The target was the putative B3 domain-containing protein At3g28853 of Arabidopsis thaliana: MADNIDLELSLQTNHSMIINKRLTQSDVDYNNRLHLPKREFEQFILPEMEWELVMNLRNSVEVIVKDVNGNEYHVTLVKYQNGHYYFMGKWMDIVRAKGYKRDDEISLLWDKSNEVFYII

The starting binder was an antibody Fv: VH: EVQLVESGAEVKKPGSSVKVSCKASGYTYTSPSMHWVRQAPGQGLEWMGGISLSKGRTYYAQKFQGRVTITADESTSTAYMELSSLRSEDTAVYYCARPTYLFPGGFAVWGQGTTVTVSS VL: QSALTQPASVSGSLGQSVTISCTGTSSDVGDLDYVSWYQQHPGKAPNLMIYETTRLSGVSNRFSGSKSGNTASLTISGLQAEDEADYYCSSYTSDRRFVFGGGTKLTVL

The predicted pose of the binder on its target:
């Protein structure tokens, strides 16, 4: 499958742009949102995002999330007025597809060249 | 830390063009934009336009549309602003200015300014 | 003609507080967004002091920013002689452009 090759190439060029999160109940229930770790997002992901994308986060931006199998999902990335960042929109599509539960651990890698996330 | 160093002062005749360079040095953030702000003697700050460095997309103040061209060369970390059809009222200090990833809607880093004098 | 209106000048005595306003005219600016405040001393480049309501690193806590409706305010408390400078606000417009206010000269008496 070509998906593992694409992820490995992305890791070689973007390895410092990874955040890890232990999922909370609110991340996996019907609220349809993933709360992104603010400090890690601002330190490792945000500086690698294109300027116009960062400017539009307050108005939400559609982003692509890929898994290790090459499946492609579309979610909304947003910065709320409280200063926190979330995936929203169709986040529950990923939760259902992966069977995520509270306390599961995920990693998100930002691929700045293709402007996609990988969820691992 | 990022520093912006602009090219030297210019004396130009009306009807000619001027091209000012702005080189970034020091630590560089990946998705920056570069903007140009001018200040005529005794006058306020005036935003002229900007460029998204990763995408090359340009944005111009309506007043300068058609006379200003902003470009960038990522390999040399240098942005350029060219203003054509110069008039005496274009006599000003021309600043390059750059946001940071946490303050994407403000200009945290400024060049030292380039004085352009338009006279016969 | 700036779409952001600032008073041309304000003054205050040492140790007092002053407030500089920045008001958007409605059509092109709308509600103020990404309001920033800059200090400029003579012969120097502008210096970003406040982004929205956040002070940049090294900026004294005597400087504070606030926003209500289409008006943003910069308040400088405990005025000192070095605060004498020109002050500019800026905003990001709905058509993805920036605009500066006309500037305010602060005189410390």
């Amino acid at each position: 499958m070509a998906d593992n090759i694409d992820l490995e190439l992305s890791l070689q060029t973007n390895h410092s742009m990874i955040i890890n999160k232990r999922l909370t109940q609110s991340d996996v229930d019907y609220n349809n949102r993933l709360h992104l770790p603010k400090r890690e997002f601002e330190q490792f992901i945000l500086p690698e995002m294109e300027w116009e994308l960062v400017m539009n986060l307050r108005n939400s931006v559609e982003v692509i999330v890929k898994d290790v199998n090459g499946n492609e999902y579309h979610v909304t990335l947003v910065k709320y007025q409280n200063g926190h960042y979330y995936f929203m929109g169709k986040w529950m599509d990923i939760v259902r597809a992966k069977g995520y539960k509270r306390d599961d651990e995920i990693s998100l890698l930002w691929d700045k060249s293709n402007e996609v996330f990988y969820i691992i | 830390e990022v520093q912006l160093v602009e090219s030297g002062a210019e004396v130009k005749k009306p009807g000619s063009s001027v091209k000012v360079s702005c080189k970034a040095s020091g630590y560089t953030y990946t998705s920056p934009s570069m903007h140009w702000v001018r200040q005529a003697p005794g006058q306020g700050l005036e935003w002229m336009g900007g460029i998204s460095l990763s995408k090359g997309r340009t944005y111009y103040a309506q007043k300068f549309q058609g006379r200003v061209t902003i470009t960038a060369d990522e390999s040399t970390s240098t942005a350029y602003m060219e203003l054509s059809s110069l008039r005496s009222e274009d006599t000003a200090v021309y600043y390059c200015a750059r946001p940071t990833y946490l303050f994407p809607g403000g200009f945290a880093v400024w060049g030292q300014g380039t004085t352009v004098t338009v006279s016969s | 003609q700036s779409a952001l209106t600032q008073p041309a000048s304000v003054s205050g005595s040492l140790g007092q507080s002053v407030t500089i306003s920045c008001t958007g005219t409605s059509s092109d600016v709308g509600d103020l967004d990404y309001v920033s405040w800059y200090q400029q001393h003579p012969g120097k480049a502008p210096n970003l002091m406040i982004y929205e309501t956040t002070r940049l690193s090294g900026v004294s806590n005597r400087f504070s920013g606030s926003k209500s409706g289409n008006t943003a305010s910069l308040t400088i408390s405990g005025l000192q002689a070095e605060d004498e400078a020109d002050y500019y606000c800026s905003s990001y417009t709905s058509d993805r452009r920036f605009v500066f206010g006309g500037g305010t000269k602060l005189t410390v008496l």

The site was a mostly helical, acidic stretch from E42 to R58, plus E115 on a strand. VH S33, H35 and Y59 and VL F98 surrounded the target's W51, while VH P104 and VL Y34 and Y92 covered its M55. Salt bridges reached the target's E52, R58 and E115.

Numbering is sequential along each chain, and residues not labelled VH or VL are the target's. All structures and binding effects here are predictions, not experimental findings. Each design was compared with its parent, the best design up to that point.

## Design 1

The predicted verdict on P to L at position 32, S to R at 54 and Y to H at 101, all in VH, was greatly improved binding. Leucine rested against W51, which proline had only grazed. Arginine reached E50 and the K112 backbone, though close to that lysine's positive charge. Histidine kept tyrosine's contacts with L46 and P47 and added a hydrogen bond to the E42 backbone. Their contributions could not be separated, and all three were carried forward.

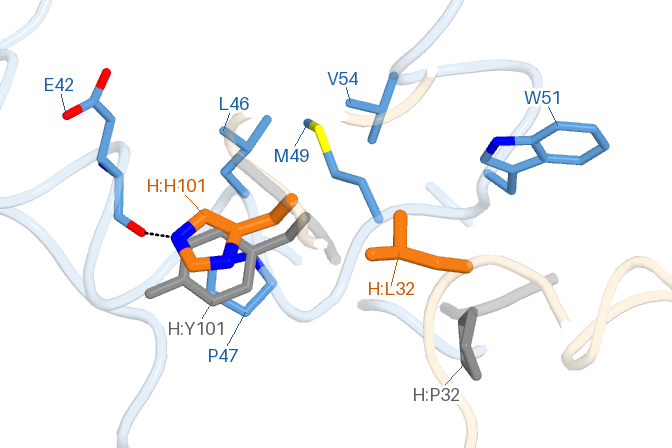
VH Y to H at 101 and P to L at 32 are shown near E42, P47 and W51, with old side chains gray, new ones orange and target residues blue. Here and below, any dashes link polar atoms that lie close in one sampled model; a bond that most other predictions lack is treated as absent in the text.

## Design 2

Relative to the parent, L to I at VH position 32, S to L at VH 33 and Y to M at VL 34 lowered predicted affinity. Isoleucine lost W51, while VH position 33 still touched it. Methionine stayed against M55 and R58 but lacked tyrosine's hydrogen bond to the M55 backbone. Either loss may have mattered.

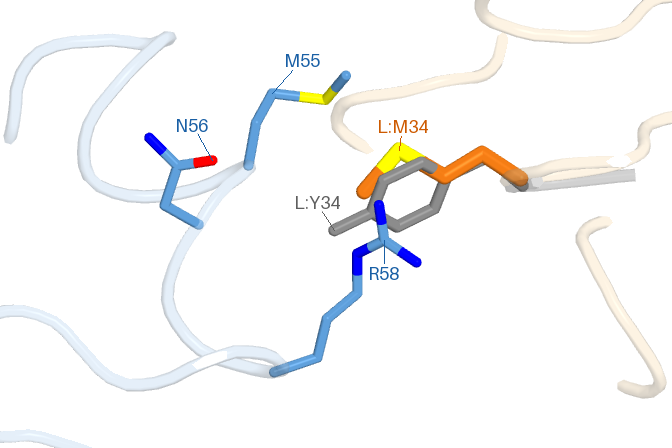
VL Y to M at 34 is shown with M55, N56 and R58.

## Design 3

With L to Y at VH position 32, Y to N at VL 34 and F to G at VL 98, the Fv was predicted to bind far more loosely. The old side chains had lain against W51, M55 and R58. The new complex could not be modelled reliably, so disrupted packing there is only an inference.

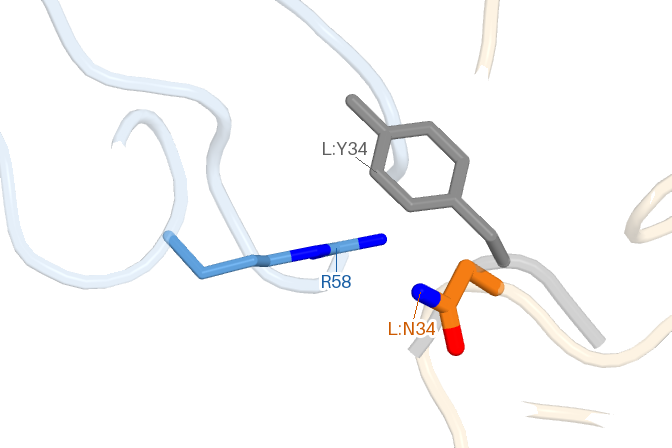
VL Y to N at 34 appears near R58, with the parent superimposed on the new pose.

## Design 4

R to W at VH position 54 with F to V at VL 98 left predicted binding about unchanged. Tryptophan lay against E50, K112 and E115, giving up arginine's backbone hydrogen bond but removing a positive charge beside K112. Valine fell short of W51. Gains and losses may have cancelled, and the parent was kept.

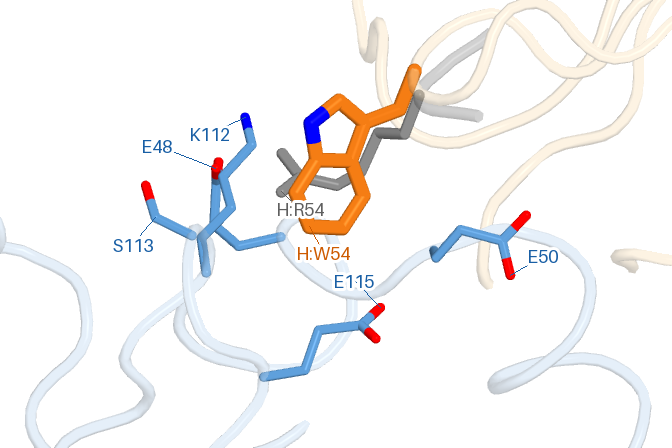
VH R to W at 54 is shown with E50, K112 and E115.

## Design 5

For S to T at VH position 33 and H to Y at VH 101, the computed verdict was reduced binding. Threonine still met W51. Tyrosine exchanged the E42 hydrogen bond for bonds to the P47 and M49 backbones, and VH S31 lost its bond to P47. Since tyrosine also packed more widely, the contacts did not readily explain the decline.

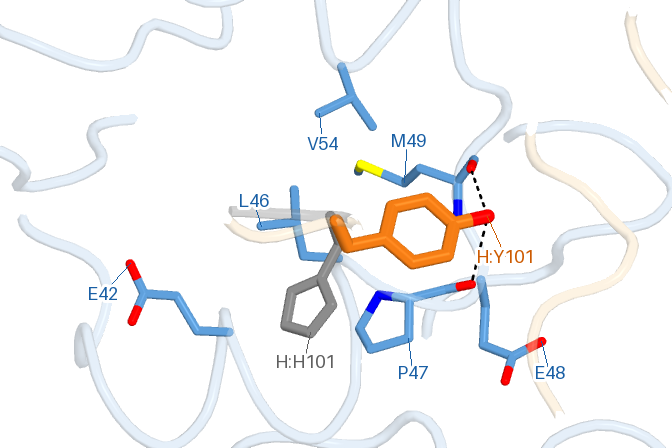
VH H to Y at 101 is shown with E42, P47 and M49.

## Design 6

Against the parent, Y to H at VH position 59 and P to I at VH 99 raised predicted affinity slightly. Histidine kept the hydrogen bond to E52 but left W51, while isoleucine packed against that tryptophan where proline had hardly reached. Trading one W51 contact for another may explain the small gain. This became the parent.

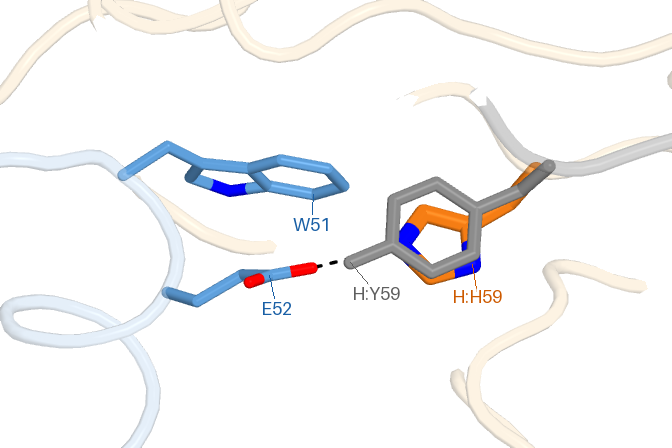
VH Y to H at 59 appears beside W51 and E52.

## Design 7

Carrying I to W at VH position 99, Y to D at VL 34 and Y to I at VL 92, the Fv was expected to bind much more loosely. Its placement was too uncertain to read contacts from. Isoleucine had touched W51 and both tyrosines M55, so crowding the former or uncovering the latter is plausible.

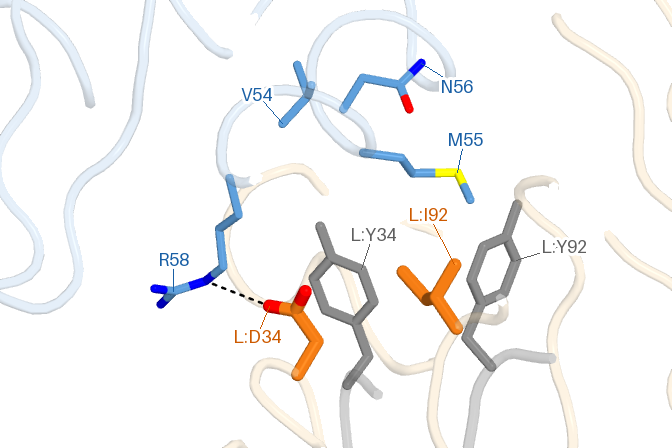
VL Y to D at 34 and Y to I at 92 are shown with M55 and R58.

## Design 8

In VH, L to F at position 32, R to S at 54 and R to H at 57 greatly weakened predicted binding. Leucine had contacted W51 and V54, VH R54 had touched E48, E50 and K112, and VH R57 had paired with E52. No dependable structure emerged to show what replaced these contacts.

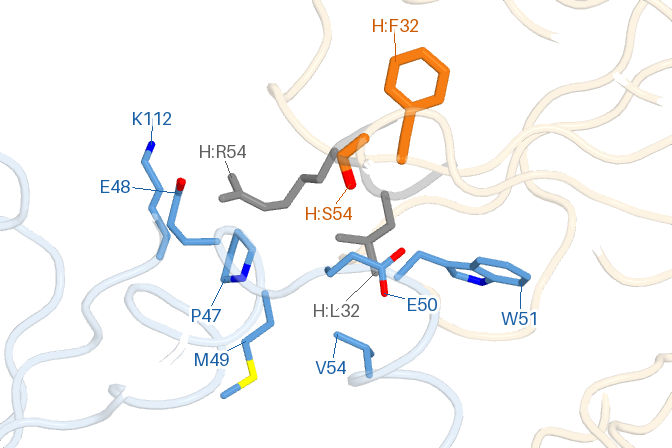
VH R to S at 54 and L to F at 32 are shown with E50, W51 and K112.

## Design 9

The modelled verdict on R to I at position 54, R to Y at 57 and H to F at 59, all in VH, was improved binding. Isoleucine settled against E48 and M49, removing the like charge near K112. Tyrosine gave up the E52 salt bridge and merely brushed E50. Phenylalanine traded a hydrogen bond to E52 for packing against W51 and E52, and VL Y92 now hydrogen-bonded to that glutamate. Nonpolar packing apparently outweighed the lost polar contacts, and this became the parent.

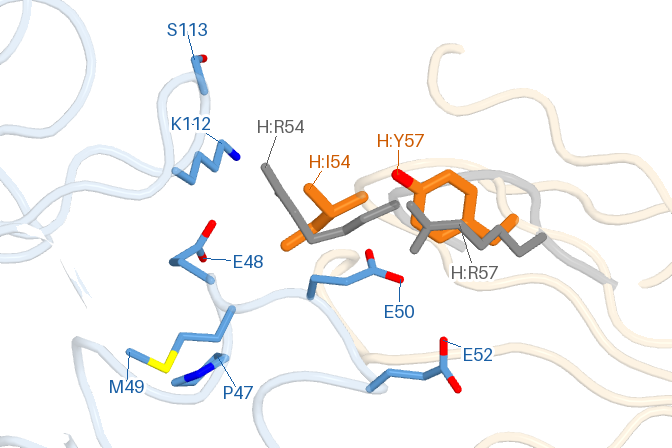
VH R to I at 54 and R to Y at 57 are shown with E48, M49, E50 and E52.

## Design 10

Compared with the parent, I to N at VH position 54, H to V at VH 101 and F to L at VL 98 lowered predicted affinity sharply. Asparagine replaced isoleucine's packing with hydrogen bonds to the P47 and M49 backbones. Valine could not keep the E42 hydrogen bond, and leucine lost W51. The new bonds seemingly did not repay these losses.

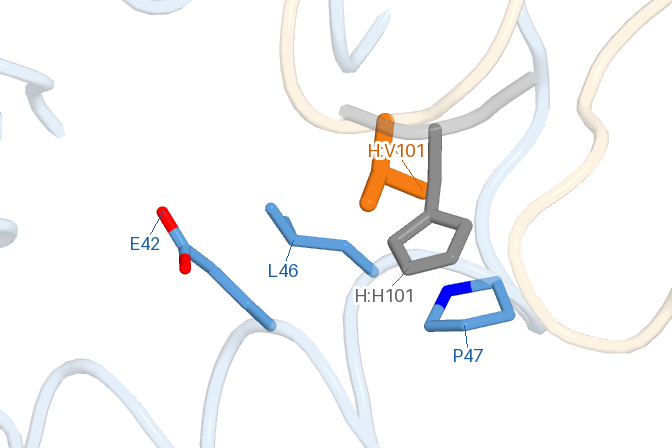
VH H to V at 101 appears with E42, L46 and P47.

## Design 11

With K to R at VH position 55 and F to L at VL 98, the Fv was predicted to bind more loosely. Arginine kept the E50 contacts and bonded to the S113 backbone, but lost lysine's salt bridge to E115. Leucine again missed W51, so either substitution could have been responsible.

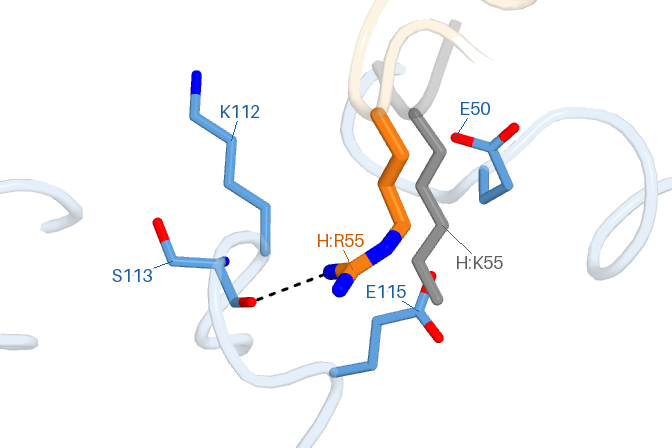
VH K to R at 55 is shown with E50, S113 and E115.

## Design 12

I to L at VH position 99 with R to S at VL 96 weakened computed binding severely. The new leucine still touched W51, but VH L32 came away from P47, W51 and V54. Serine offered E52 a hydrogen bond in place of a salt bridge. Both looser packing and the lost charge may have contributed.

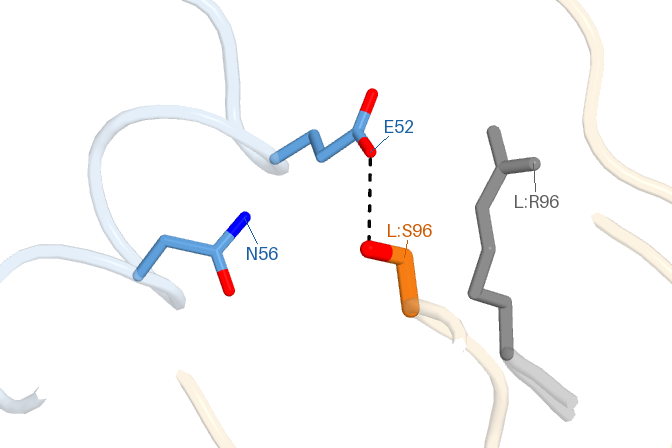
VL R to S at 96 appears near the target's E52 and N56.

## Design 13

For S to L at VH position 52 and I to Y at VH 54, the predicted verdict was greatly reduced binding. The Fv sat differently, with leucine against N32 and M92 and tyrosine against K90 and D93. Serine had hydrogen-bonded to E50 beside W51, and the original arrangement may have lacked room for the larger pair.

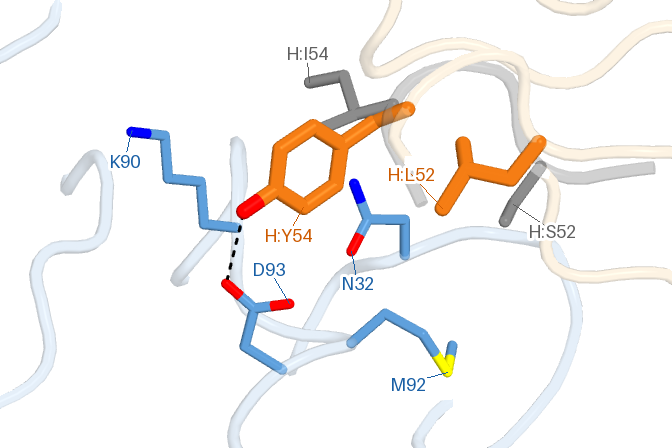
VH I to Y at 54 and S to L at 52 appear with N32, K90, M92 and D93, the parent superimposed on the new pose.

## Design 14

Relative to the parent, M to F at VH position 34 and I to S at VH 54 lowered expected affinity. Neither residue at VH 34 made lasting target contact, though an internal effect was possible. Serine lost the packing against E48 and M49, and neighbouring VH K55 lost its backbone hydrogen bond to E50, suggesting a less well seated loop.

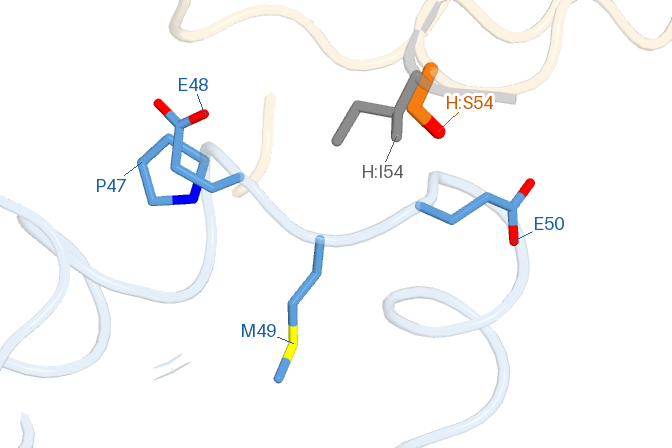
VH I to S at 54 is shown with E48, M49 and E50.

## Design 15

With L to A at VH position 32, Y to N at VL 34 and F to L at VL 98, the Fv was predicted to bind far more loosely. Alanine kept W51 but lost P47 and V54, and leucine this time reached W51. Asparagine lost M55, while VL D33 and VL E52 lost their salt bridges to R58. Both chains' hold on the helix probably suffered.

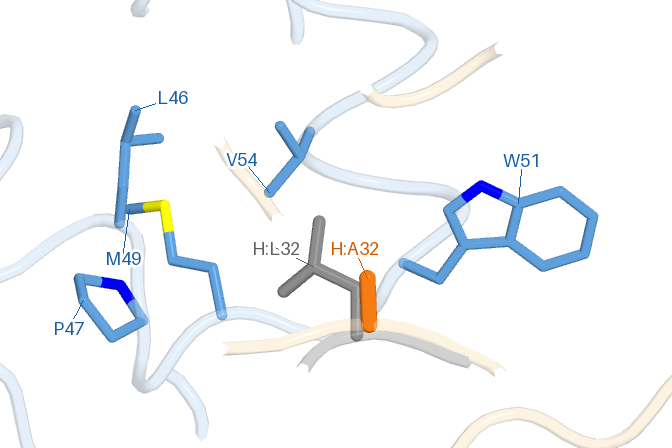
VH L to A at 32 appears with P47, W51 and V54.

## The final design

Design 9, which built on designs 1 and 6, was best overall and was predicted to bind far better than the start, with a confidently modelled interface.

Its sequence was: VH: EVQLVESGAEVKKPGSSVKVSCKASGYTYTSLSMHWVRQAPGQGLEWMGGISLIKGYTFYAQKFQGRVTITADESTSTAYMELSSLRSEDTAVYYCARITHLFPGGFAVWGQGTTVTVSS VL: QSALTQPASVSGSLGQSVTISCTGTSSDVGDLDYVSWYQQHPGKAPNLMIYETTRLSGVSNRFSGSKSGNTASLTISGLQAEDEADYYCSSYTSDRRFVFGGGTKLTVL

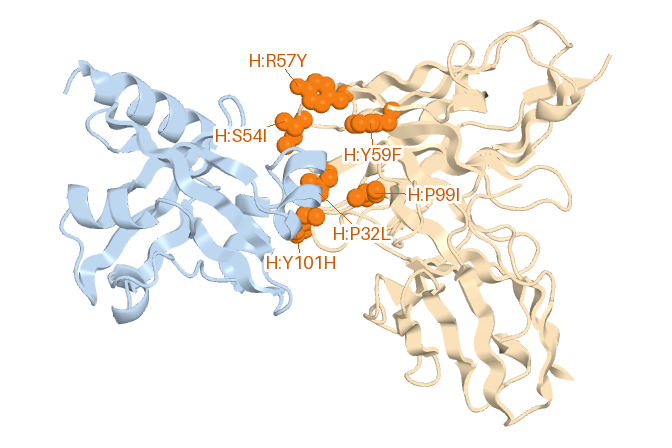
The final complex is shown with the target pale blue, the binder pale orange and side chains that differ from the start as orange spheres.

The predictions favored a snug, largely nonpolar pocket for W51, with aliphatic side chains at VH L32 and I99 and aromatic ones at VH F59 and VL Y92 and F98. Beside it, VH P104 and VL Y34 covered M55 and hydrogen-bonded to the target backbone. VH H101 suited the E42 to P47 edge, apparently by combining packing with a hydrogen bond, and VH I54 supplied a medium-sized nonpolar contact for E48 and M49.

At the rim, the favored design kept a small polar VH S52 for E50, positive VH K55 and VL R96 for the target's E115 and E52, and negative VL D33 and VL E52 for R58. The VH R57 salt bridge was dispensable.

Because substitutions always came in groups, the cautions are inferences. The predictions argued against replacing VH L32, I99 or H101 or VL Y34, placing small polar residues at VH 54, enlarging VH S52, or removing the remaining salt bridges. Shrinking VL F98, part of the pocket for W51, was tolerated in one combination but accompanied weaker predicted binding in all the others.